Side-chain replacements in a minibinder against a DUF2141 domain-containing protein

The target was a DUF2141 domain-containing protein from Puniceispirillum.

Target sequence: MEQHLRFRTRLLIRIFLASTMVALATHYASAADLTIHVINENNSSGVAFISVQPASEANSFPRGKAIYNKKMAMIPHSKAKFTIKDIPSGAYAVSAFLDINNNQKLDMNLIGAPTEPYGFSNDARGLFGPPEFTDAAFIIKKDTMRNRHTIKIY

Starting binder sequence: NEEEKEILEIQAYITQKQIQQAWYKIMFYAWLIQNGNDENKEEYKEEKEKAEKKRKKLLKRMKRLFQQLLAVVEDEDEEEAEEIRALLKELDKQ

The two are predicted to dock like this:
Amino acid sequence: MEQHLRFRTRLLIRIFLASTMVALATHYASAADLTIHVINENNSSGVAFISVQPASEANSFPRGKAIYNKKMAMIPHSKAKFTIKDIPSGAYAVSAFLDINNNQKLDMNLIGAPTEPYGFSNDARGLFGPPEFTDAAFIIKKDTMRNRHTIKIY
Amino acid sequence: NEEEKEILEIQAYITQKQIQQAWYKIMFYAWLIQNGNDENKEEYKEEKEKAEKKRKKLLKRMKRLFQQLLAVVEDEDEEEAEEIRALLKELDKQ
Repeated sequence: MEQHLRFRTRLLIRIFLASTMVALATHYASAADLTIHVINENNSSGVAFISVQPASEANSFPRGKAIYNKKMAMIPHSKAKFTIKDIPSGAYAVSAFLDINNNQKLDMNLIGAPTEPYGFSNDARGLFGPPEFTDAAFIIKKDTMRNRHTIKIY
Repeated sequence: NEEEKEILEIQAYITQKQIQQAWYKIMFYAWLIQNGNDENKEEYKEEKEKAEKKRKKLLKRMKRLFQQLLAVVEDEDEEEAEEIRALLKELDKQ
């Protein structure tokens, strides 16, 4: 138990120190298709709530206004994909949350209590909250073959 | 002093998980306010507000726990002390 806790503390610090380099390009009114792959890495079924937010909402990420929202049922260890048509070129980030117990309430044990599964584009995570938009951000270009992103929910 | 450090580490771990649960609730109810049933929107706002207040309380507790851990560690392990100082800096951004 002690070694697990010390290891987890040091691991969290090292994950936090990892920096991201994201080139943000915003300008031209061109559009492309975005394909999102969602992976439920959990042993539990649930309803996934997925949001795509533009760079204009970066200061309110991930609570900001989304250009696309999707709700989908997912079984344990399942994979799904969907495509969003005609998204303007620019920077975006994806957030996903899995509601396992469907009662919208959490009554967790203090030690070892599970957290509700979630995921963000680029596998981004924060220590005391959601990741920053820039950590989760990706660029959509008019070349549709390169606009594919995976969201791992865990 | 080793026992005290172990207790503080356990408390910090639990508090960190509670902070994550609280911001998850904030995000979940924020989503339902925008996309959920209008009939339940007032309930969603109340739950979101409760989670926001709880998160603020937990962040203050986490800061105190890290300050206590730093006091225990800083004369014994400078590498770990610097890691805790980095966590305190991150908390100040919240």

Every structure and effect described here is a prediction, and none rests on a binding measurement.

The first design, F28->N/E52->Y/E90->V, was expected to hurt severely relative to the starting binder, which served as the baseline. Binder F28, on helix 1, had rested against target F49, D99 and Q104. Binder E52, on helix 2, had only grazed target R63, and binder E90, on helix 3, had lain against target F16 and F128. The variant could not be placed reliably on the target. Exchanging a ring for a small amide at position 28 may have cost packing, but the three replacements could not be judged separately.

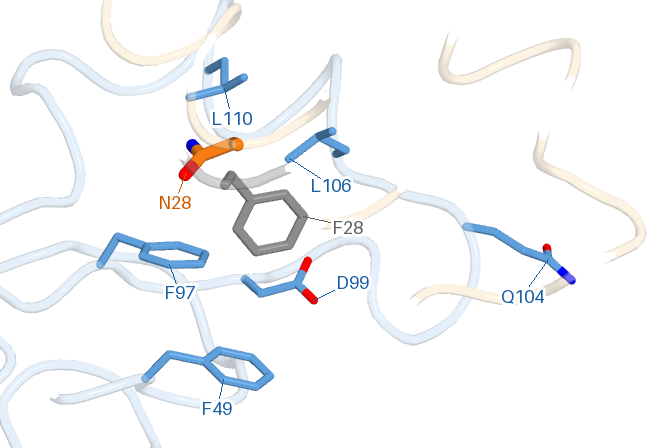
F28->N, with the old binder side chain in gray, the new one in orange, and target residues including F49, D99 and Q104 in blue. In every panel, a dashed line is a polar contact in that particular model; the discussion ignores those that don't recur across predictions.

E83->D was expected to make little difference and was not kept. The binder's glutamate on helix 3 had touched target R10 and I13, whereas the shorter aspartate touched target L12. The charge was preserved, and the exact contacts with this stretch of the target appeared to matter little.

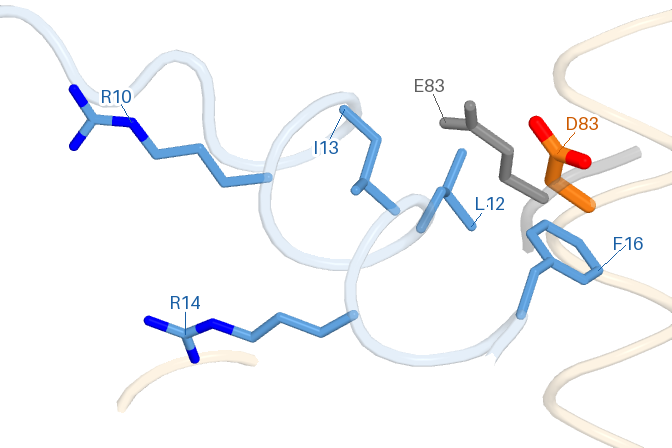
Binder E83->D near target R10, L12 and I13.

The combination I14->V/K25->Q/L87->A was expected to hurt badly. In the baseline, binder I14 met target L110 and I111, binder K25 met target L106, and binder L87 met target I13. No dependable complex emerged after the change. Each replacement removed some hydrocarbon surface, two on helix 1 and one on helix 3, so a cumulative loss of packing was plausible, although any one could have dominated.

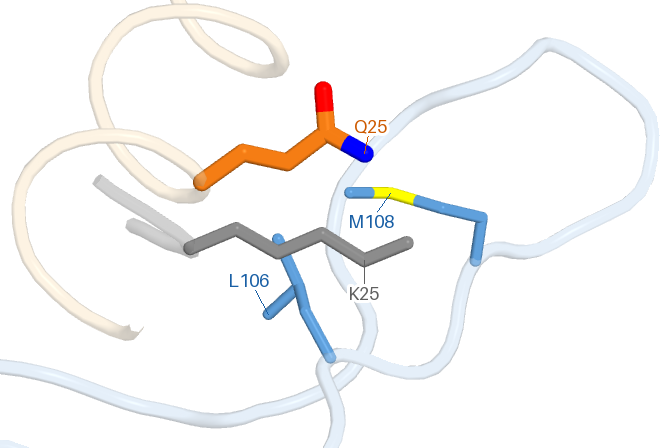
Binder K25->Q beside target L106 and M108.

On its own, Y24->S was expected to hurt. This tyrosine on binder helix 1 had packed against target F97 and E116 and formed a hydrogen bond to the backbone of target L98. With serine, the binder's position became uncertain. Serine retains a hydroxyl but lacks the ring that holds it far from the helix, so it probably could supply neither the packing nor the reach.

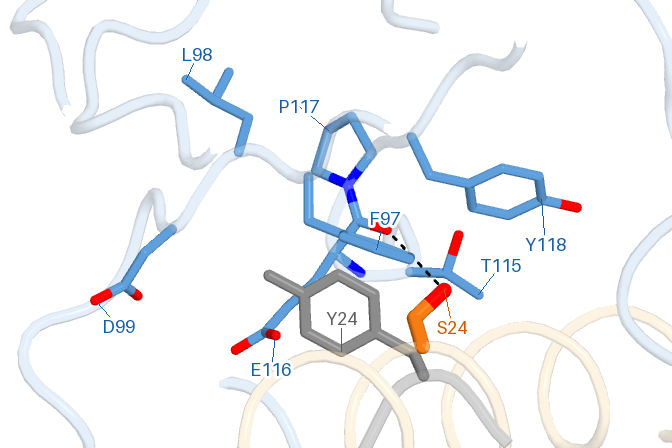
Binder Y24->S among target residues including F97, L98 and E116.

The charge reversal E6->K was expected neither to help nor to hurt, and the baseline stood. Neither side chain made a persistent contact with the target from this site near the start of binder helix 1, which probably explained the indifference to charge.

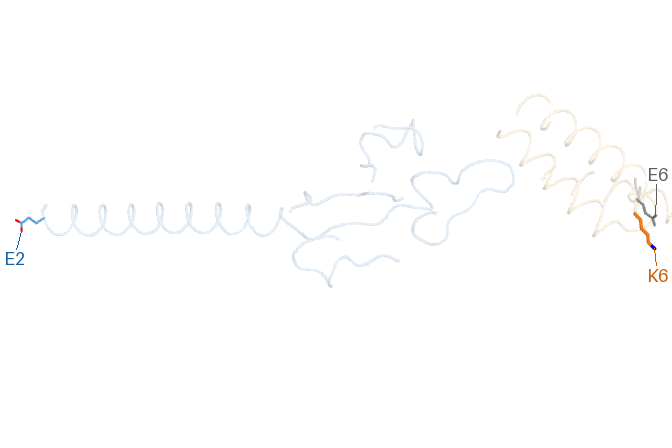
Binder E6->K with target E2.

L91->E, on binder helix 3, was expected to hurt. The leucine had been one of several binder residues, including I19, M62 and F66, gathered around the loop residue F128 of the target. The variant had no well-defined binding position. A carboxylate is costly to remove from water and was probably a poor substitute for leucine beside a phenyl ring.

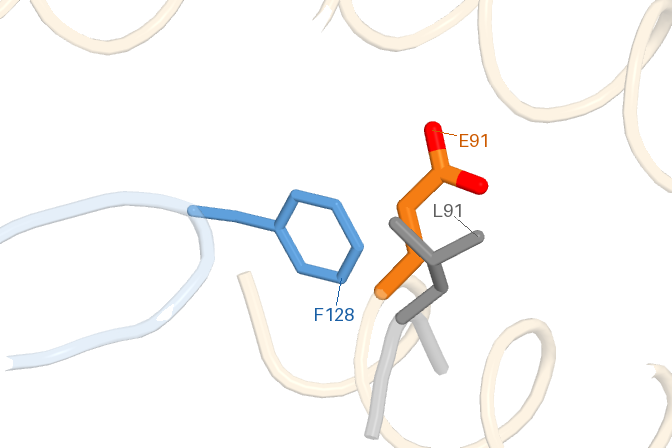
Binder L91->E next to target F128.

The design Q16->H/F28->K/R55->F was expected to help, and it became the baseline. Binder H16 preserved both of the glutamine's interactions, a hydrogen bond to the backbone of target L127 and packing against target F128. Binder K28 exchanged the phenylalanine's contacts with target F49, D99 and Q104 for packing against F97 and a salt bridge to D99. Binder F55 lost the arginine's hydrogen bond to the backbone of target F128 and only brushed that residue.

Elsewhere, binder W31 reached target F97, binder Q34 bonded to the backbone of target G64, and binder E90 touched target L127, while binder M27 left target R63. Lysine seemed well suited to position 28, since its hydrocarbon stem could lie on a ring while its amine paired with an acid. The gain nevertheless belonged to all three replacements together, as none was tested alone.

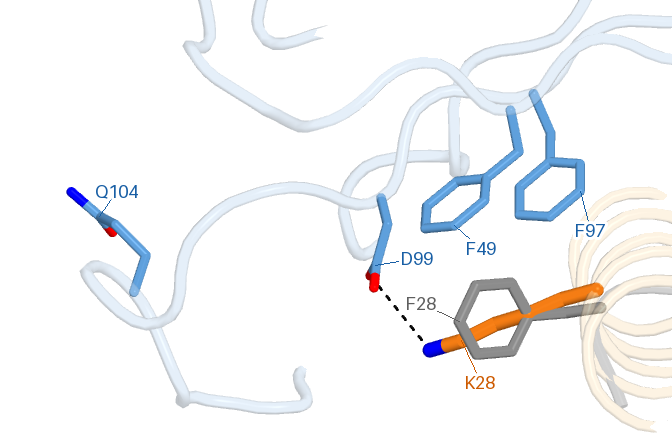
Binder F28->K with target F49, F97, D99 and Q104.

Made on this new baseline, W23->I was expected to hurt greatly. The tryptophan on binder helix 1 had spanned target Y118, F120, G129 and P130, and no trustworthy arrangement was found for the isoleucine variant. In this setting, with binder F55 making little contact, the large indole may have been needed to hold the target loop around G129 and P130.

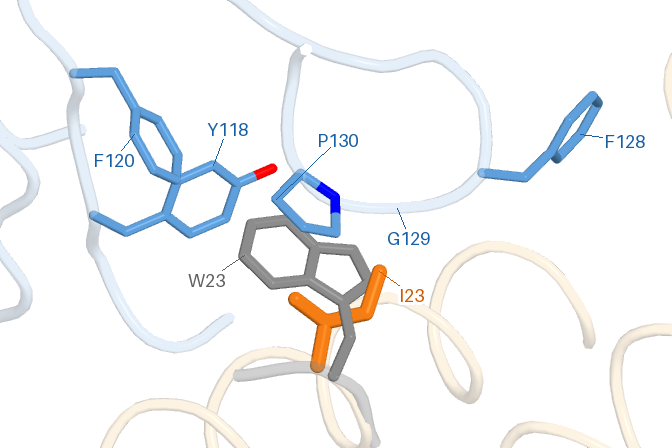
Binder W23->I laid onto the earlier design's pose, with target Y118, F120, G129 and P130.

K5->L/K17->R/Q34->E, all on binder helix 1, was also expected to hurt severely. Binder K5 had no lasting target contact, binder K17 had scarcely reached target T115, and binder Q34 had formed hydrogen bonds to the backbones of target R63 and G64. The variant could not be positioned with confidence. Glutamate cannot donate hydrogen bonds to backbone carbonyls as glutamine can, which offered one explanation, but the other two replacements could not be excluded.

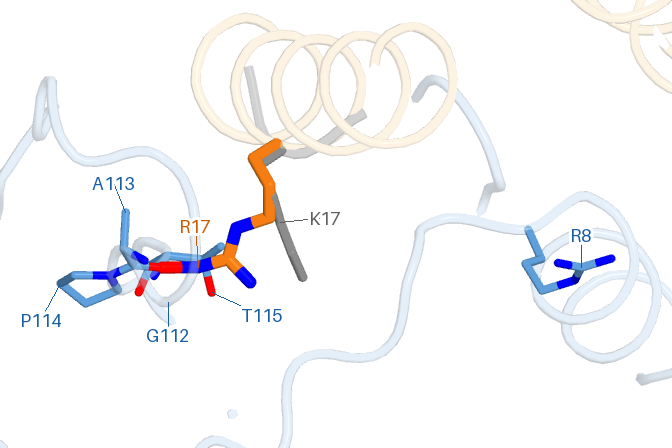
Binder K17->R near target residues including P114 and T115.

The single replacement E52->V was expected to hurt heavily. Binder E52 had only marginal contact with target R63, yet the valine variant yielded no reliable complex. That contact alone did not account for so large an effect. Loss of longer-range attraction to the arginine, or valine's weaker preference for a helix, may have contributed.

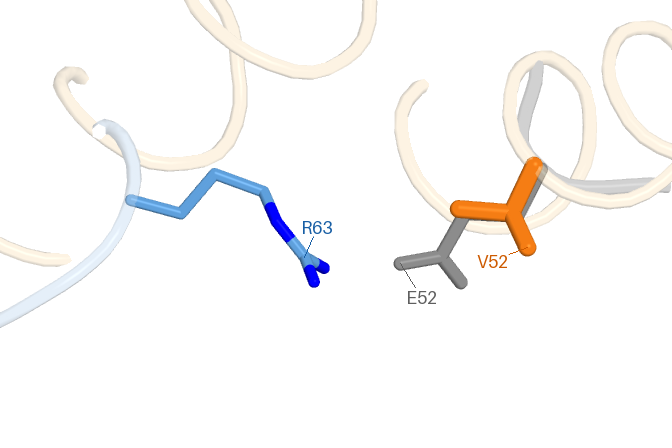
Binder E52->V laid onto the earlier design's pose, with target R63.

At the same position, E52->D was expected to hurt, though less than valine. The aspartate made no sustained target contact, and the binder shifted on the target. Negative charge alone was therefore apparently insufficient. Glutamate's greater reach toward target R63 and its better fit in a helix were each consistent with both single replacements.

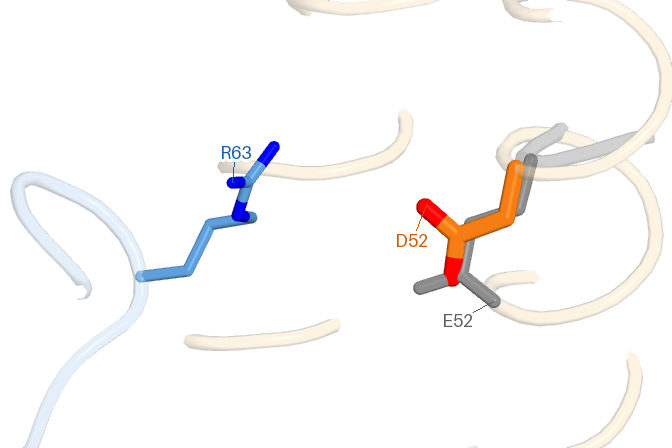
Binder E52->D with target R63.

F55->W, on binder helix 2, was expected to help and was carried into the baseline. Where phenylalanine had just skimmed target F128, tryptophan formed a hydrogen bond to its backbone and packed against target G129. The indole combines an aromatic face with an NH donor, so it probably recovered the kind of bond made by the original arginine while adding surface against the glycine. Nearby contacts also rearranged. Binder W23 moved from target Y118 and F120 to target P62 and R63, and binder Y24 added packing against target L98.

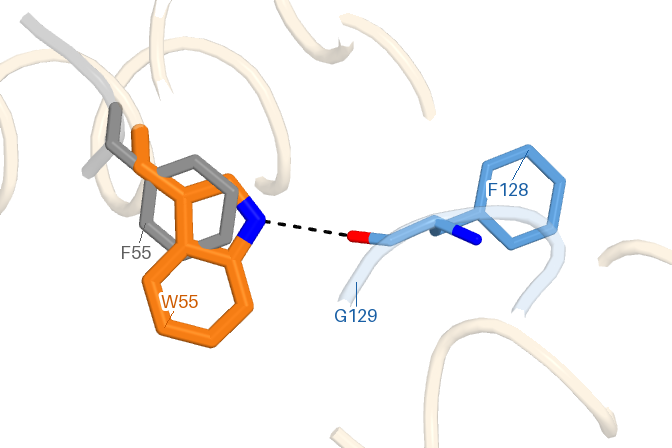
Binder F55->W beside target F128 and G129.

Against that baseline, W31->E was expected to hurt badly. The tryptophan on binder helix 1 had covered the target's strand residues F49, N69, K71 and F97, with a hydrogen bond to N69. The glutamate variant had no dependable placement. Although an acid might in principle pair with target K71, this broad, partly aromatic surface seemed to call for a large ring.

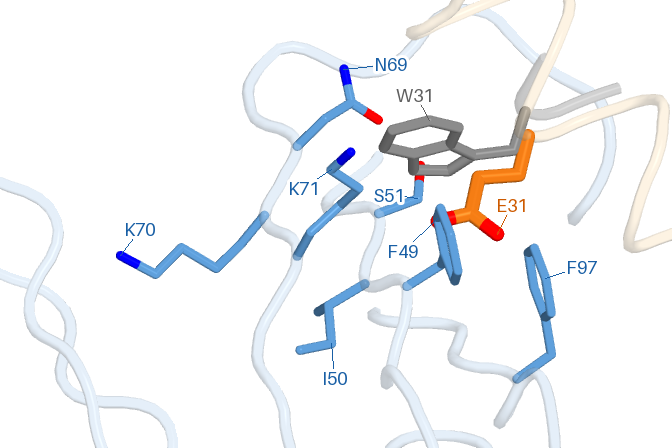
Binder W31->E laid onto the earlier design's pose, with target F49, N69, K71 and F97.

Together, I19->W/Y24->R/Q34->F were expected to hurt greatly. Binder I19 had touched target F128, and binder Q34 had bonded to the backbone of target G64. Binder Y24 had nestled among target F97, L98, E116, P117 and Y118 while bonding to the L98 backbone. No credible complex was obtained for the variant. Crowding at position 19, loss of the ring at 24 and loss of hydrogen bonding at 34 were all possible causes and could not be separated.

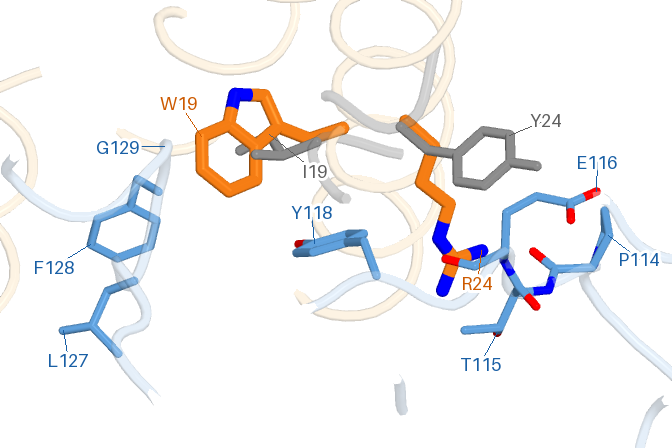
Binder Y24->R and I19->W laid onto the earlier design's pose, with target residues including E116, Y118 and F128.

W23->I, now made with W55 present in the binder, was expected to help and was kept. The tryptophan at position 23 had contacted target P62, R63, G129 and P130. Isoleucine retained G129 and P130 and reached target Y118 in place of the other two. Binder W55 gained contact with target P130, while binder M27 lost target P62. The two baselines on which W23->I was tried differed only at position 55, so the reversal pointed to coupling between these sites. Once W55 held the target loop, a smaller hydrophobic residue at 23 may have let the two side chains fit around it more closely.

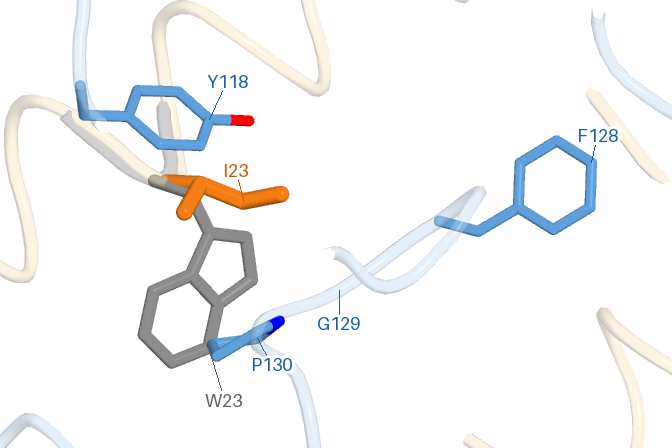
Binder W23->I, with the old binder laid onto the new pose, beside target Y118, F128, G129 and P130.

This last design was the best overall. It differed from the start by Q16->H/W23->I/F28->K/R55->W, a set expected to help greatly, and its interface was predicted with confidence.

Final binder sequence: NEEEKEILEIQAYITHKQIQQAIYKIMKYAWLIQNGNDENKEEYKEEKEKAEKKWKKLLKRMKRLFQQLLAVVEDEDEEEAEEIRALLKELDKQ

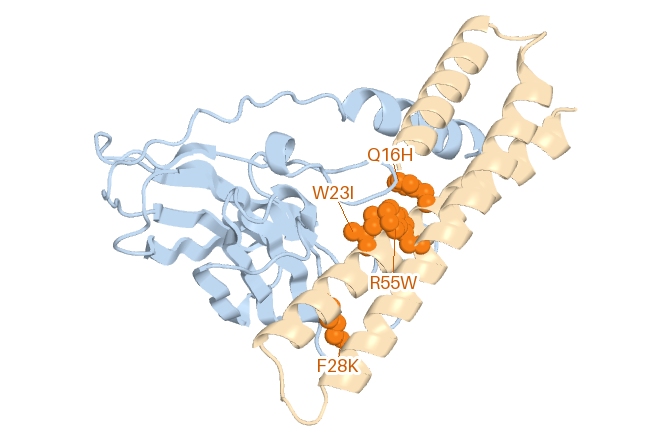
The whole final complex, with the target in pale blue, the binder in pale orange and the side chains that differ from the start as orange spheres.

Overall, the predictions favored a binder that enclosed the target loop from L127 to P130. Target F128 was surrounded by the hydrophobic binder residues I19, L59, M62, F66, L87 and L91, along with E90 and Q94, while binder H16 and W55 formed hydrogen bonds to the loop's backbone. Position 55 did best with an aromatic side chain able to donate such a bond. Isoleucine was preferred at position 23 alongside W55, whereas tryptophan was preferred there alongside F55.

On the target's strands, the predictions favored large aromatic residues with hydrogen-bonding groups: binder Y24 against target F97, L98 and Y118, and binder W31 against target F49 and F97, with bonds to S51 and N69. Binder M27 added hydrophobic packing against target A96, F97, Y118 and F120. Lysine was accommodated at binder position 28, although in the final complex it retained only its contact with target F97, without the salt bridge. Around target R63, the favored partners were polar, with binder Q34 bonding to the target backbone and binder E52 ultimately forming a salt bridge to the arginine.

The predictions argued against shrinking binder Y24 to serine, placing an acid at 31 or 91, and exchanging E52 for valine or aspartate. Binder positions 6 and 83 tolerated the replacements tried but gained nothing from them, and positions 23 and 55 were best chosen as a pair.